Designing a minibinder against a YdhG-like protein

The target is a YdhG-like domain-containing protein from a Tissierellia bacterium.

Target sequence: MKSNVDNYLEQNPRWKEIIIALRELLKPLDLAETISGGDISYTYQGRDVATIESLSRHVSLVFSKGVLLEDTDSVLEEPENGSIINRQLSFTTTEAVADRAEVIADFFDQAIELEKDGVKSVTEPDD

Starting binder sequence: NEENETEEERKFRKLQFAIMEVVSLLRSLFEKKAPDYKELFEIFDLIEENKDDEEKAIKYFKDLREPLEELAKDYKDDHFFRVLYRLYKELN

Here is the predicted structure of the unmutated complex.
Amino acid sequence: MKSNVDNYLEQNPRWKEIIIALRELLKPLDLAETISGGDISYTYQGRDVATIESLSRHVSLVFSKGVLLEDTDSVLEEPENGSIINRQLSFTTTEAVADRAEVIADFFDQAIELEKDGVKSVTEPDD
Amino acid sequence: NEENETEEERKFRKLQFAIMEVVSLLRSLFEKKAPDYKELFEIFDLIEENKDDEEKAIKYFKDLREPLEELAKDYKDDHFFRVLYRLYKELN
Repeated sequence: MKSNVDNYLEQNPRWKEIIIALRELLKPLDLAETISGGDISYTYQGRDVATIESLSRHVSLVFSKGVLLEDTDSVLEEPENGSIINRQLSFTTTEAVADRAEVIADFFDQAIELEKDGVKSVTEPDD
Repeated sequence: NEENETEEERKFRKLQFAIMEVVSLLRSLFEKKAPDYKELFEIFDLIEENKDDEEKAIKYFKDLREPLEELAKDYKDDHFFRVLYRLYKELN
């Protein structure tokens, strides 16, 4: 049986190969994958870690608490949405995903560690 | 609600959201690192309770200055504190 994410990919063919490449990098991580708000959401024990967003000109991988990630090479981008804590990576090719695989893995390791430490943003429910 | 906002109202809503993002992360950090710092958490509570009152929200946000300066003595090399303190200063 296909997941909601698999159905999402069938309905969004423009970015499908980039999204598949990103999903392959994230597959070994201890994250839940679901559709939330029309985007592919990755959570650790119910807490938001990142989303894959299909936009008109690119795919964005958005880290919900990206400002807290150590970004030695300054590759994370500020979003246009007014958040001062989200950060993102933008992709238009599968080559770009492959080229940044190690950086993506490092950011996810850090992001998962934030959730293990119980760091919460204003958008998350209070415990 | 964006459709009837003045430019001044829009500016406050952006500032309000940024204040709440910084306050939320500061609370999370110090709930673990300095849970007994009562003054700090009382100020967080005042900001959150008054987030829709521009004058009070800004005032109480600025009141974090002294507690954060005190915490910097112990946490100036902590990556999360450095980031959040920079954001705090940028918003003031």

All structures and binding effects described here come from computation, and none has been measured.

Q: The starting design is the first incumbent, meaning the best design so far. Binder H79, on helix 4, hydrogen-bonds to the backbone of target L68 and rests against target E70. Binder E55, on helix 3, makes no lasting contact. What do E55K and H79E do together?

A: Predicted binding is much weaker, and the variant has no reliable placement on the target. A glutamate at 79 may be repelled by target E70, though the two changes cannot be separated.

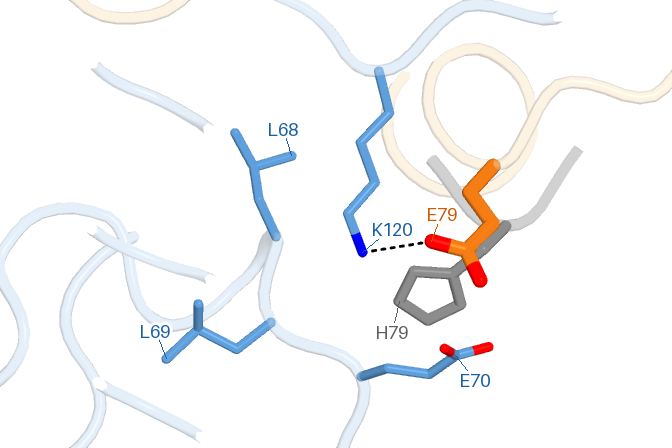
H79E near target L68, L69, E70 and K120, with the old side chain gray, the new one orange and target residues blue. In every panel, a dashed line is a polar contact in that particular model; the description keeps to bonds found in a majority of the models.

Q: On binder helix 4, R86 grazes target V67 and L87 packs against it. How does a variant with R86A and L87Q fare?

A: It scores far below the incumbent, with no dependable bound structure. Polar glutamine is probably a poor partner for valine, but losing the arginine may also matter.

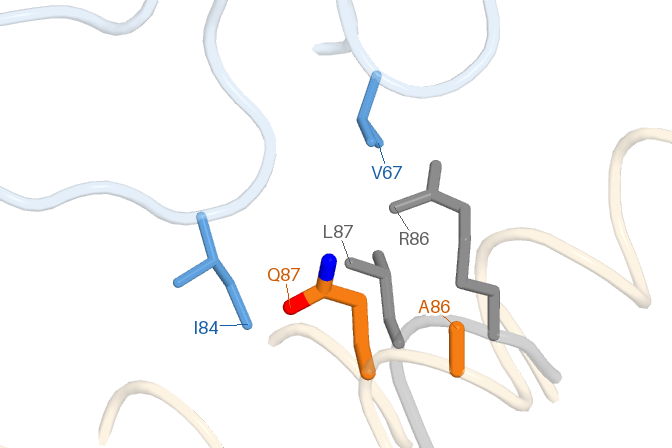
R86A and L87Q with target V67 and I84.

Q: On binder helix 1, E21 hydrogen-bonds to target S83 and the I84 backbone, and lies against S83 and I85. Binder L25 touches target L68 and I85. What follows from E21H with L25R?

A: The pair is expected to hurt badly, and no convincing complex emerges. Placing a charge between two hydrophobic target residues could be costly, although histidine may also fail to fill the glutamate's role.

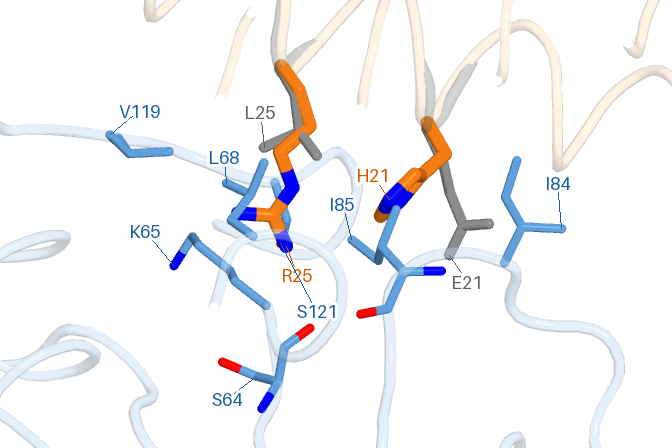
E21H and L25R, laid onto the earlier design's pose, with target residues including K65, L68, I84 and I85.

Q: Binder E31, on helix 1, has no persistent contact with the target. What is the effect of E31K?

A: Predicted binding is improved, and this variant becomes the incumbent. K31 also stays clear of the target, while binder E21 loses its hydrogen bonds to target S83 and I84. The contacts do not explain the gain. One possibility is that a less negative binder suits this acidic target.

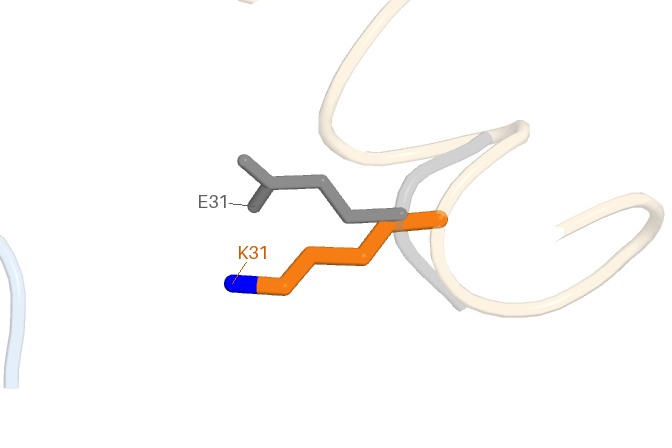
E31K, with no target residue close enough to be drawn.

Q: Binder R86 still brushes target V67, and binder L87 sits against it. What happens with R86K and L87R?

A: The variant is expected to be a far weaker binder, and its position on the target is uncertain. Lysine keeps the charge at 86, so suspicion falls on the loss of leucine at 87. This fits the earlier glutamine variant, though neither changes that position alone.

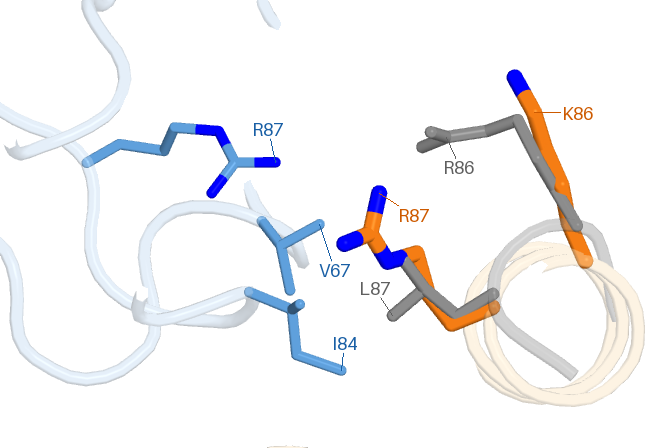
R86K and L87R with target V67, I84 and R87.

Q: Suppose only binder R86, with its glancing contact to target V67, is replaced. How does R86I compare?

A: It scores below the incumbent. I86 makes no lasting contact, and binder V83 loses touch with target L68. A long, polar side chain may suit this edge of the interface better than a short, branched hydrophobic one.

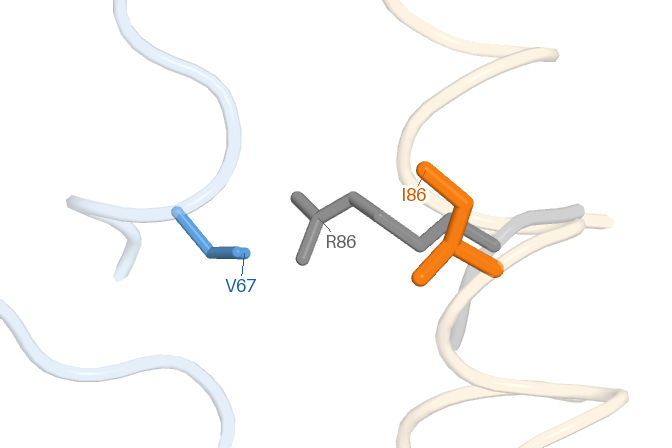
R86I beside target V67.

Q: Binder K32, on helix 1, hydrogen-bonds to the backbone of target D117. What does K32E do?

A: Predicted binding is reduced. E32 only skims target G118. Binder F17 and M20 lose target V122, and F17 also loses T123, although binder L25 gains target K65 and I85. Glutamate cannot donate a hydrogen bond to a backbone carbonyl and may be repelled by D117, which could loosen the helix's hold on the adjoining loop.

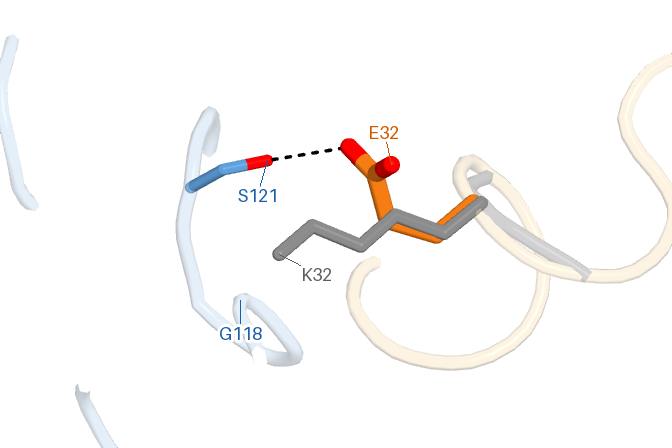
K32E with target G118 and S121, the old binder laid onto the new pose.

Q: Binder A18, on helix 1, nestles against target I84. What is expected of A18Y?

A: This change is expected to hurt. Y18 keeps the I84 contact and hydrogen-bonds to the backbone of target G82, and binder K32 gains a salt bridge with target D117. However, binder L25 comes away from target L68. The large ring may nudge the helix out of place, costing more than the new bonds supply.

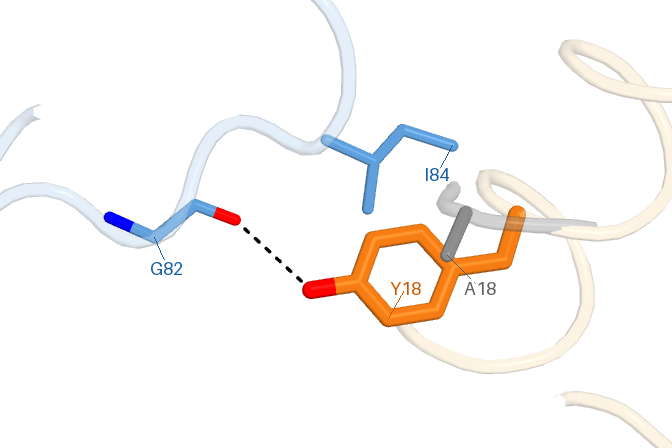
A18Y with target G82 and I84.

Q: In the incumbent, binder E21 lies against target I85 and V122 and hydrogen-bonds to the V122 backbone. Binder S28, also on helix 1, touches target V119 and hydrogen-bonds to the K120 backbone. How do E21D and S28T fare together?

A: Predicted binding is weaker. D21 keeps only I85 and T28 only V119, so both hydrogen bonds disappear. Binder F17 also loses target V122 and T123. Aspartate may be too short to reach the loop, but this variant cannot apportion the loss.

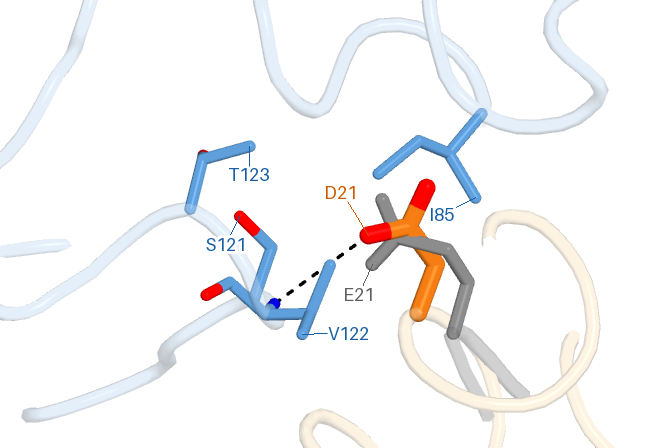
E21D with target I85, S121, V122 and T123.

Q: Binder A18 contacts target I84, while binder E39, on helix 2, has no regular partner on the target. What comes of A18S with E39R?

A: The variant scores above the incumbent and replaces it, adding both changes to E31K. S18 still touches I84, and R39 makes no steady contact. Binder L25 gains target I85 and binder L91 gains target I84, while binder V83 loses target L68. Serine seems small enough to fit, and arginine makes the binder less negative, but either could be responsible.

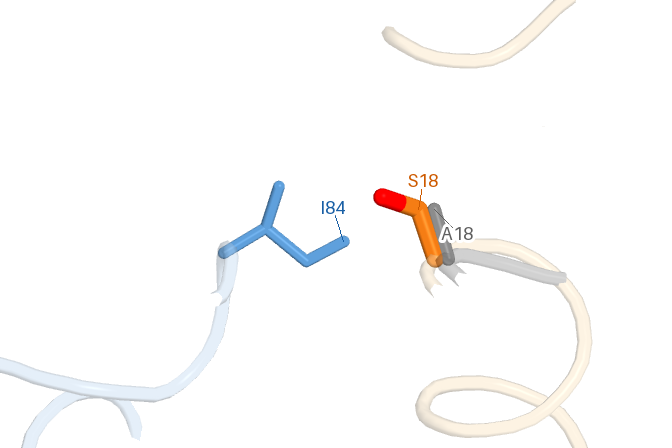
A18S beside target I84.

Q: On helix 1, binder M20 rests on target V122. Binder E21 now hydrogen-bonds to target S83 and touches I85 and V122. What do M20I and E21D do?

A: Predicted binding is sharply reduced. I20 has no lasting contact, and D21 retains only I85. Binder F17 and S24 also lose target V122, and F17 loses T123, though binder L25 gains target V119. Both replacements have less reach, which probably releases this stretch of loop.

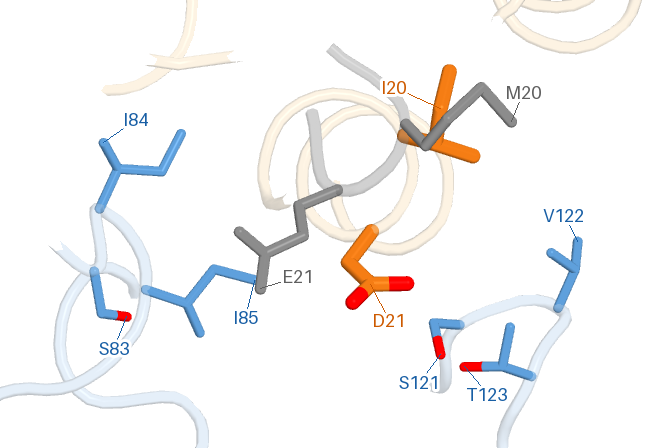
M20I and E21D with target residues including S83, I85, V122 and T123.

Q: Binder F80, on helix 4, packs against target L68 and L114. How does F80K turn out?

A: It is expected to be a stronger binder, and takes over as the incumbent. K80 keeps the L114 contact. Binder S24 gains a hydrogen bond to the target S121 backbone and binder S28 settles against target V119 and K120, while binder L91 loses target I84. Lysine's flexible stem may cover the leucine while its charged tip stays in water, letting helix 1 seat better.

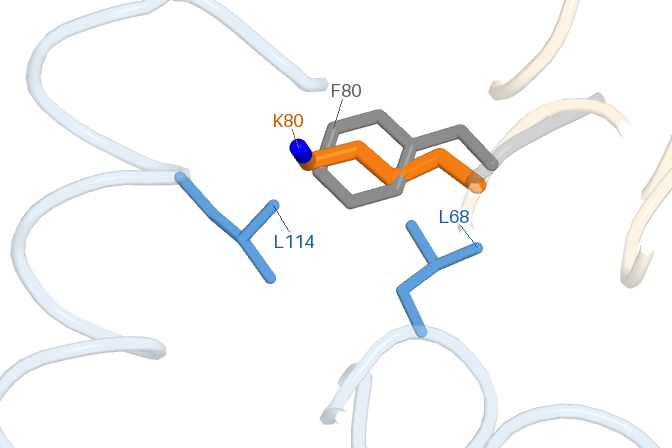
F80K with target L68 and L114.

Q: Binder L25 lies against target L68 and I85. What is the effect of L25E?

A: The change is expected to hurt greatly. E25 trades those partners for packing and a salt bridge with target K65, and the binder shifts. Binder F17 and E21 pick up target S83, but F17 loses V122 and binder S24 loses its hydrogen bonds to the target K120 and S121 backbone. The salt bridge apparently cannot compensate for removing a leucine from a hydrophobic patch.

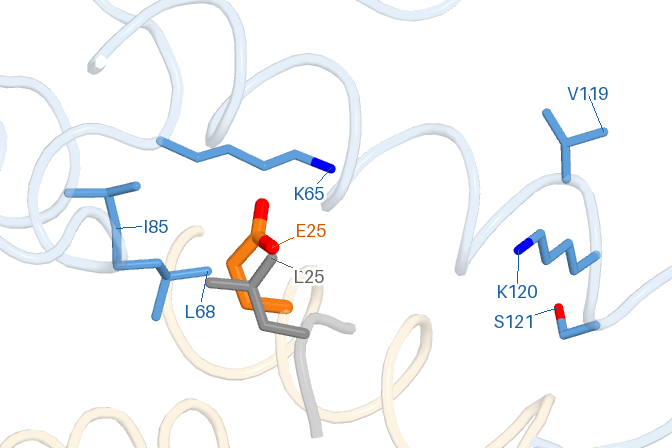
L25E with target residues including K65, L68 and I85.

Q: Binder K80 touches target L114. What happens with K80I?

A: Predicted binding is far weaker. I80 contacts target L68 instead, and the binder moves much as it does with L25E: F17 and E21 gain target S83, F17 loses target V122, and S24 loses the same two hydrogen bonds. Phenylalanine and lysine both reach L114 and isoleucine does not, so length and shape seem more important here than hydrophobicity.

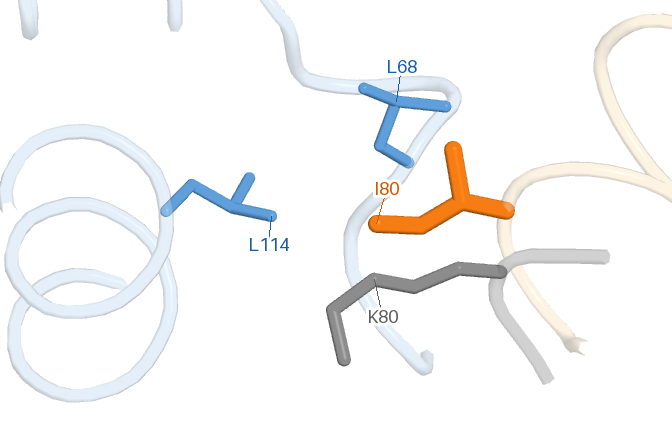
K80I with target L68 and L114.

Q: Neither binder L29, on helix 1, nor binder F44, on helix 2, touches the target consistently. What do L29I and F44I do together?

A: They are expected to help, and both pass into the new incumbent. I29 now packs against target V119, while I44 stays off the interface. Binder L25 loses target I85, binder L84 loses target L68, and binder S24 loses a hydrogen bond to the target V122 backbone. The new hydrophobic contact is a plausible benefit, but F44I could be acting through the binder's own fold.

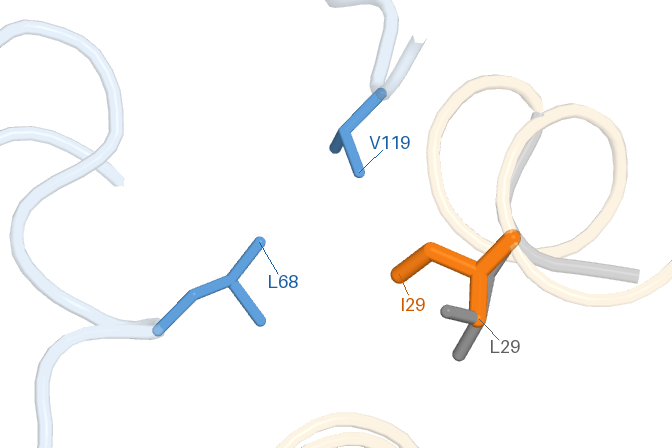
L29I with target L68 and V119.

Q: Binder S28 touches target V119 and K120 and hydrogen-bonds to the K120 backbone. How does S28T fare by itself?

A: Predicted binding is essentially unchanged, so the incumbent stays. T28 preserves these contacts, presumably because it keeps the hydroxyl, and gains and losses elsewhere seem to cancel. This points to E21D as the likelier cause of the drop when the two were paired, though the surrounding design has since changed.

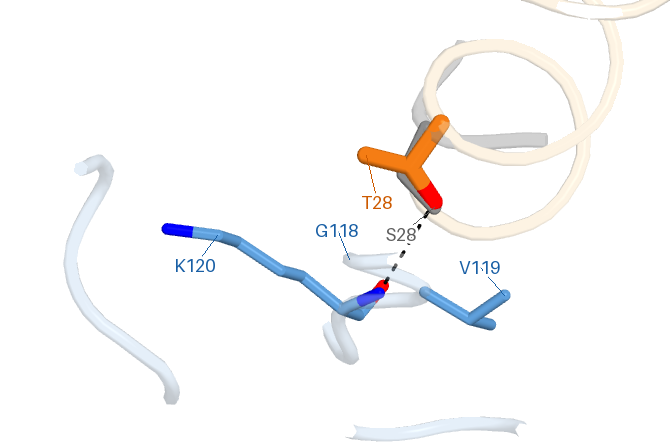
S28T with target G118, V119 and K120.

Q: Binder E21 contacts target I85 and V122 and hydrogen-bonds to the V122 backbone. Binder H79 hydrogen-bonds to the target L68 backbone and leans on E70. What follows from E21W with H79Q?

A: The variant scores far below the incumbent. W21 lies against target I85, S121 and V122 without the hydrogen bond, and Q79 keeps its bond but loses E70. Binder M20 also loses target V122, and binder S24 its bond to target S121. Tryptophan may crowd the loop, although H79Q could share the cost.

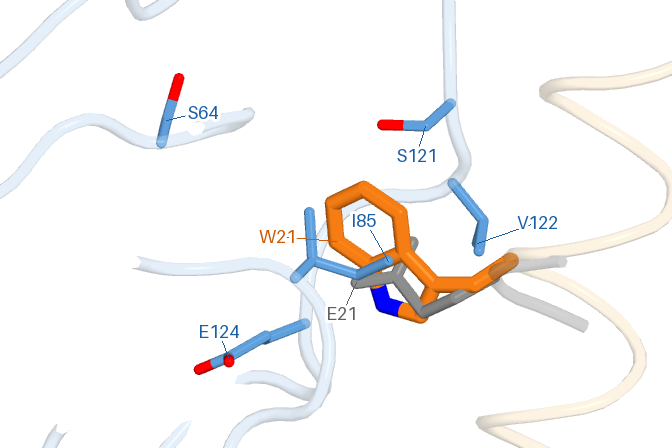
E21W with target residues including I85, S121 and V122.

The best design overall carries A18S, L29I, E31K, E39R, F44I and F80K. Its predicted binding is much stronger than that of the starting design, and its interface is modelled with confidence.

Final binder sequence: NEENETEEERKFRKLQFSIMEVVSLLRSIFKKKAPDYKRLFEIIDLIEENKDDEEKAIKYFKDLREPLEELAKDYKDDHKFRVLYRLYKELN

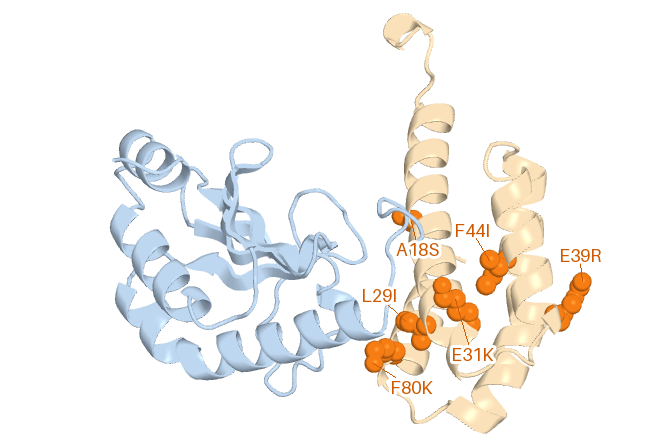
The final complex, with the target pale blue, the binder pale orange and side chains that differ from the start as orange spheres.

The predictions favor a binder whose helix 1 follows the target from D117 to T123. Binder F17 and M20 offer large hydrophobic side chains to target V122, and L25 and I29 cover target L68 and V119. Binder E21, S24, S28 and K32 hydrogen-bond to the target backbone. This appears to call for glutamate's reach at 21, small hydroxyl-bearing residues at 24 and 28, and a positive donor at 32. Position 18 does best when small.

On helix 4, the predictions favor histidine at 79, a long, flexible lysine at 80 reaching target L114, and hydrophobic V83 and L87 against target V67, with arginine retained at 86. Replacing acidic residues with basic ones away from the interface may also help.

They disfavor charge at binder position 25, glutamate at 32, tyrosine at 18 and isoleucine at 80 or 86. Paired changes also caution against shortening 20, replacing 21 or 79, or making 87 polar. A new salt bridge or hydrogen bond is not expected to pay off if it displaces the contacts already holding the helices against the target.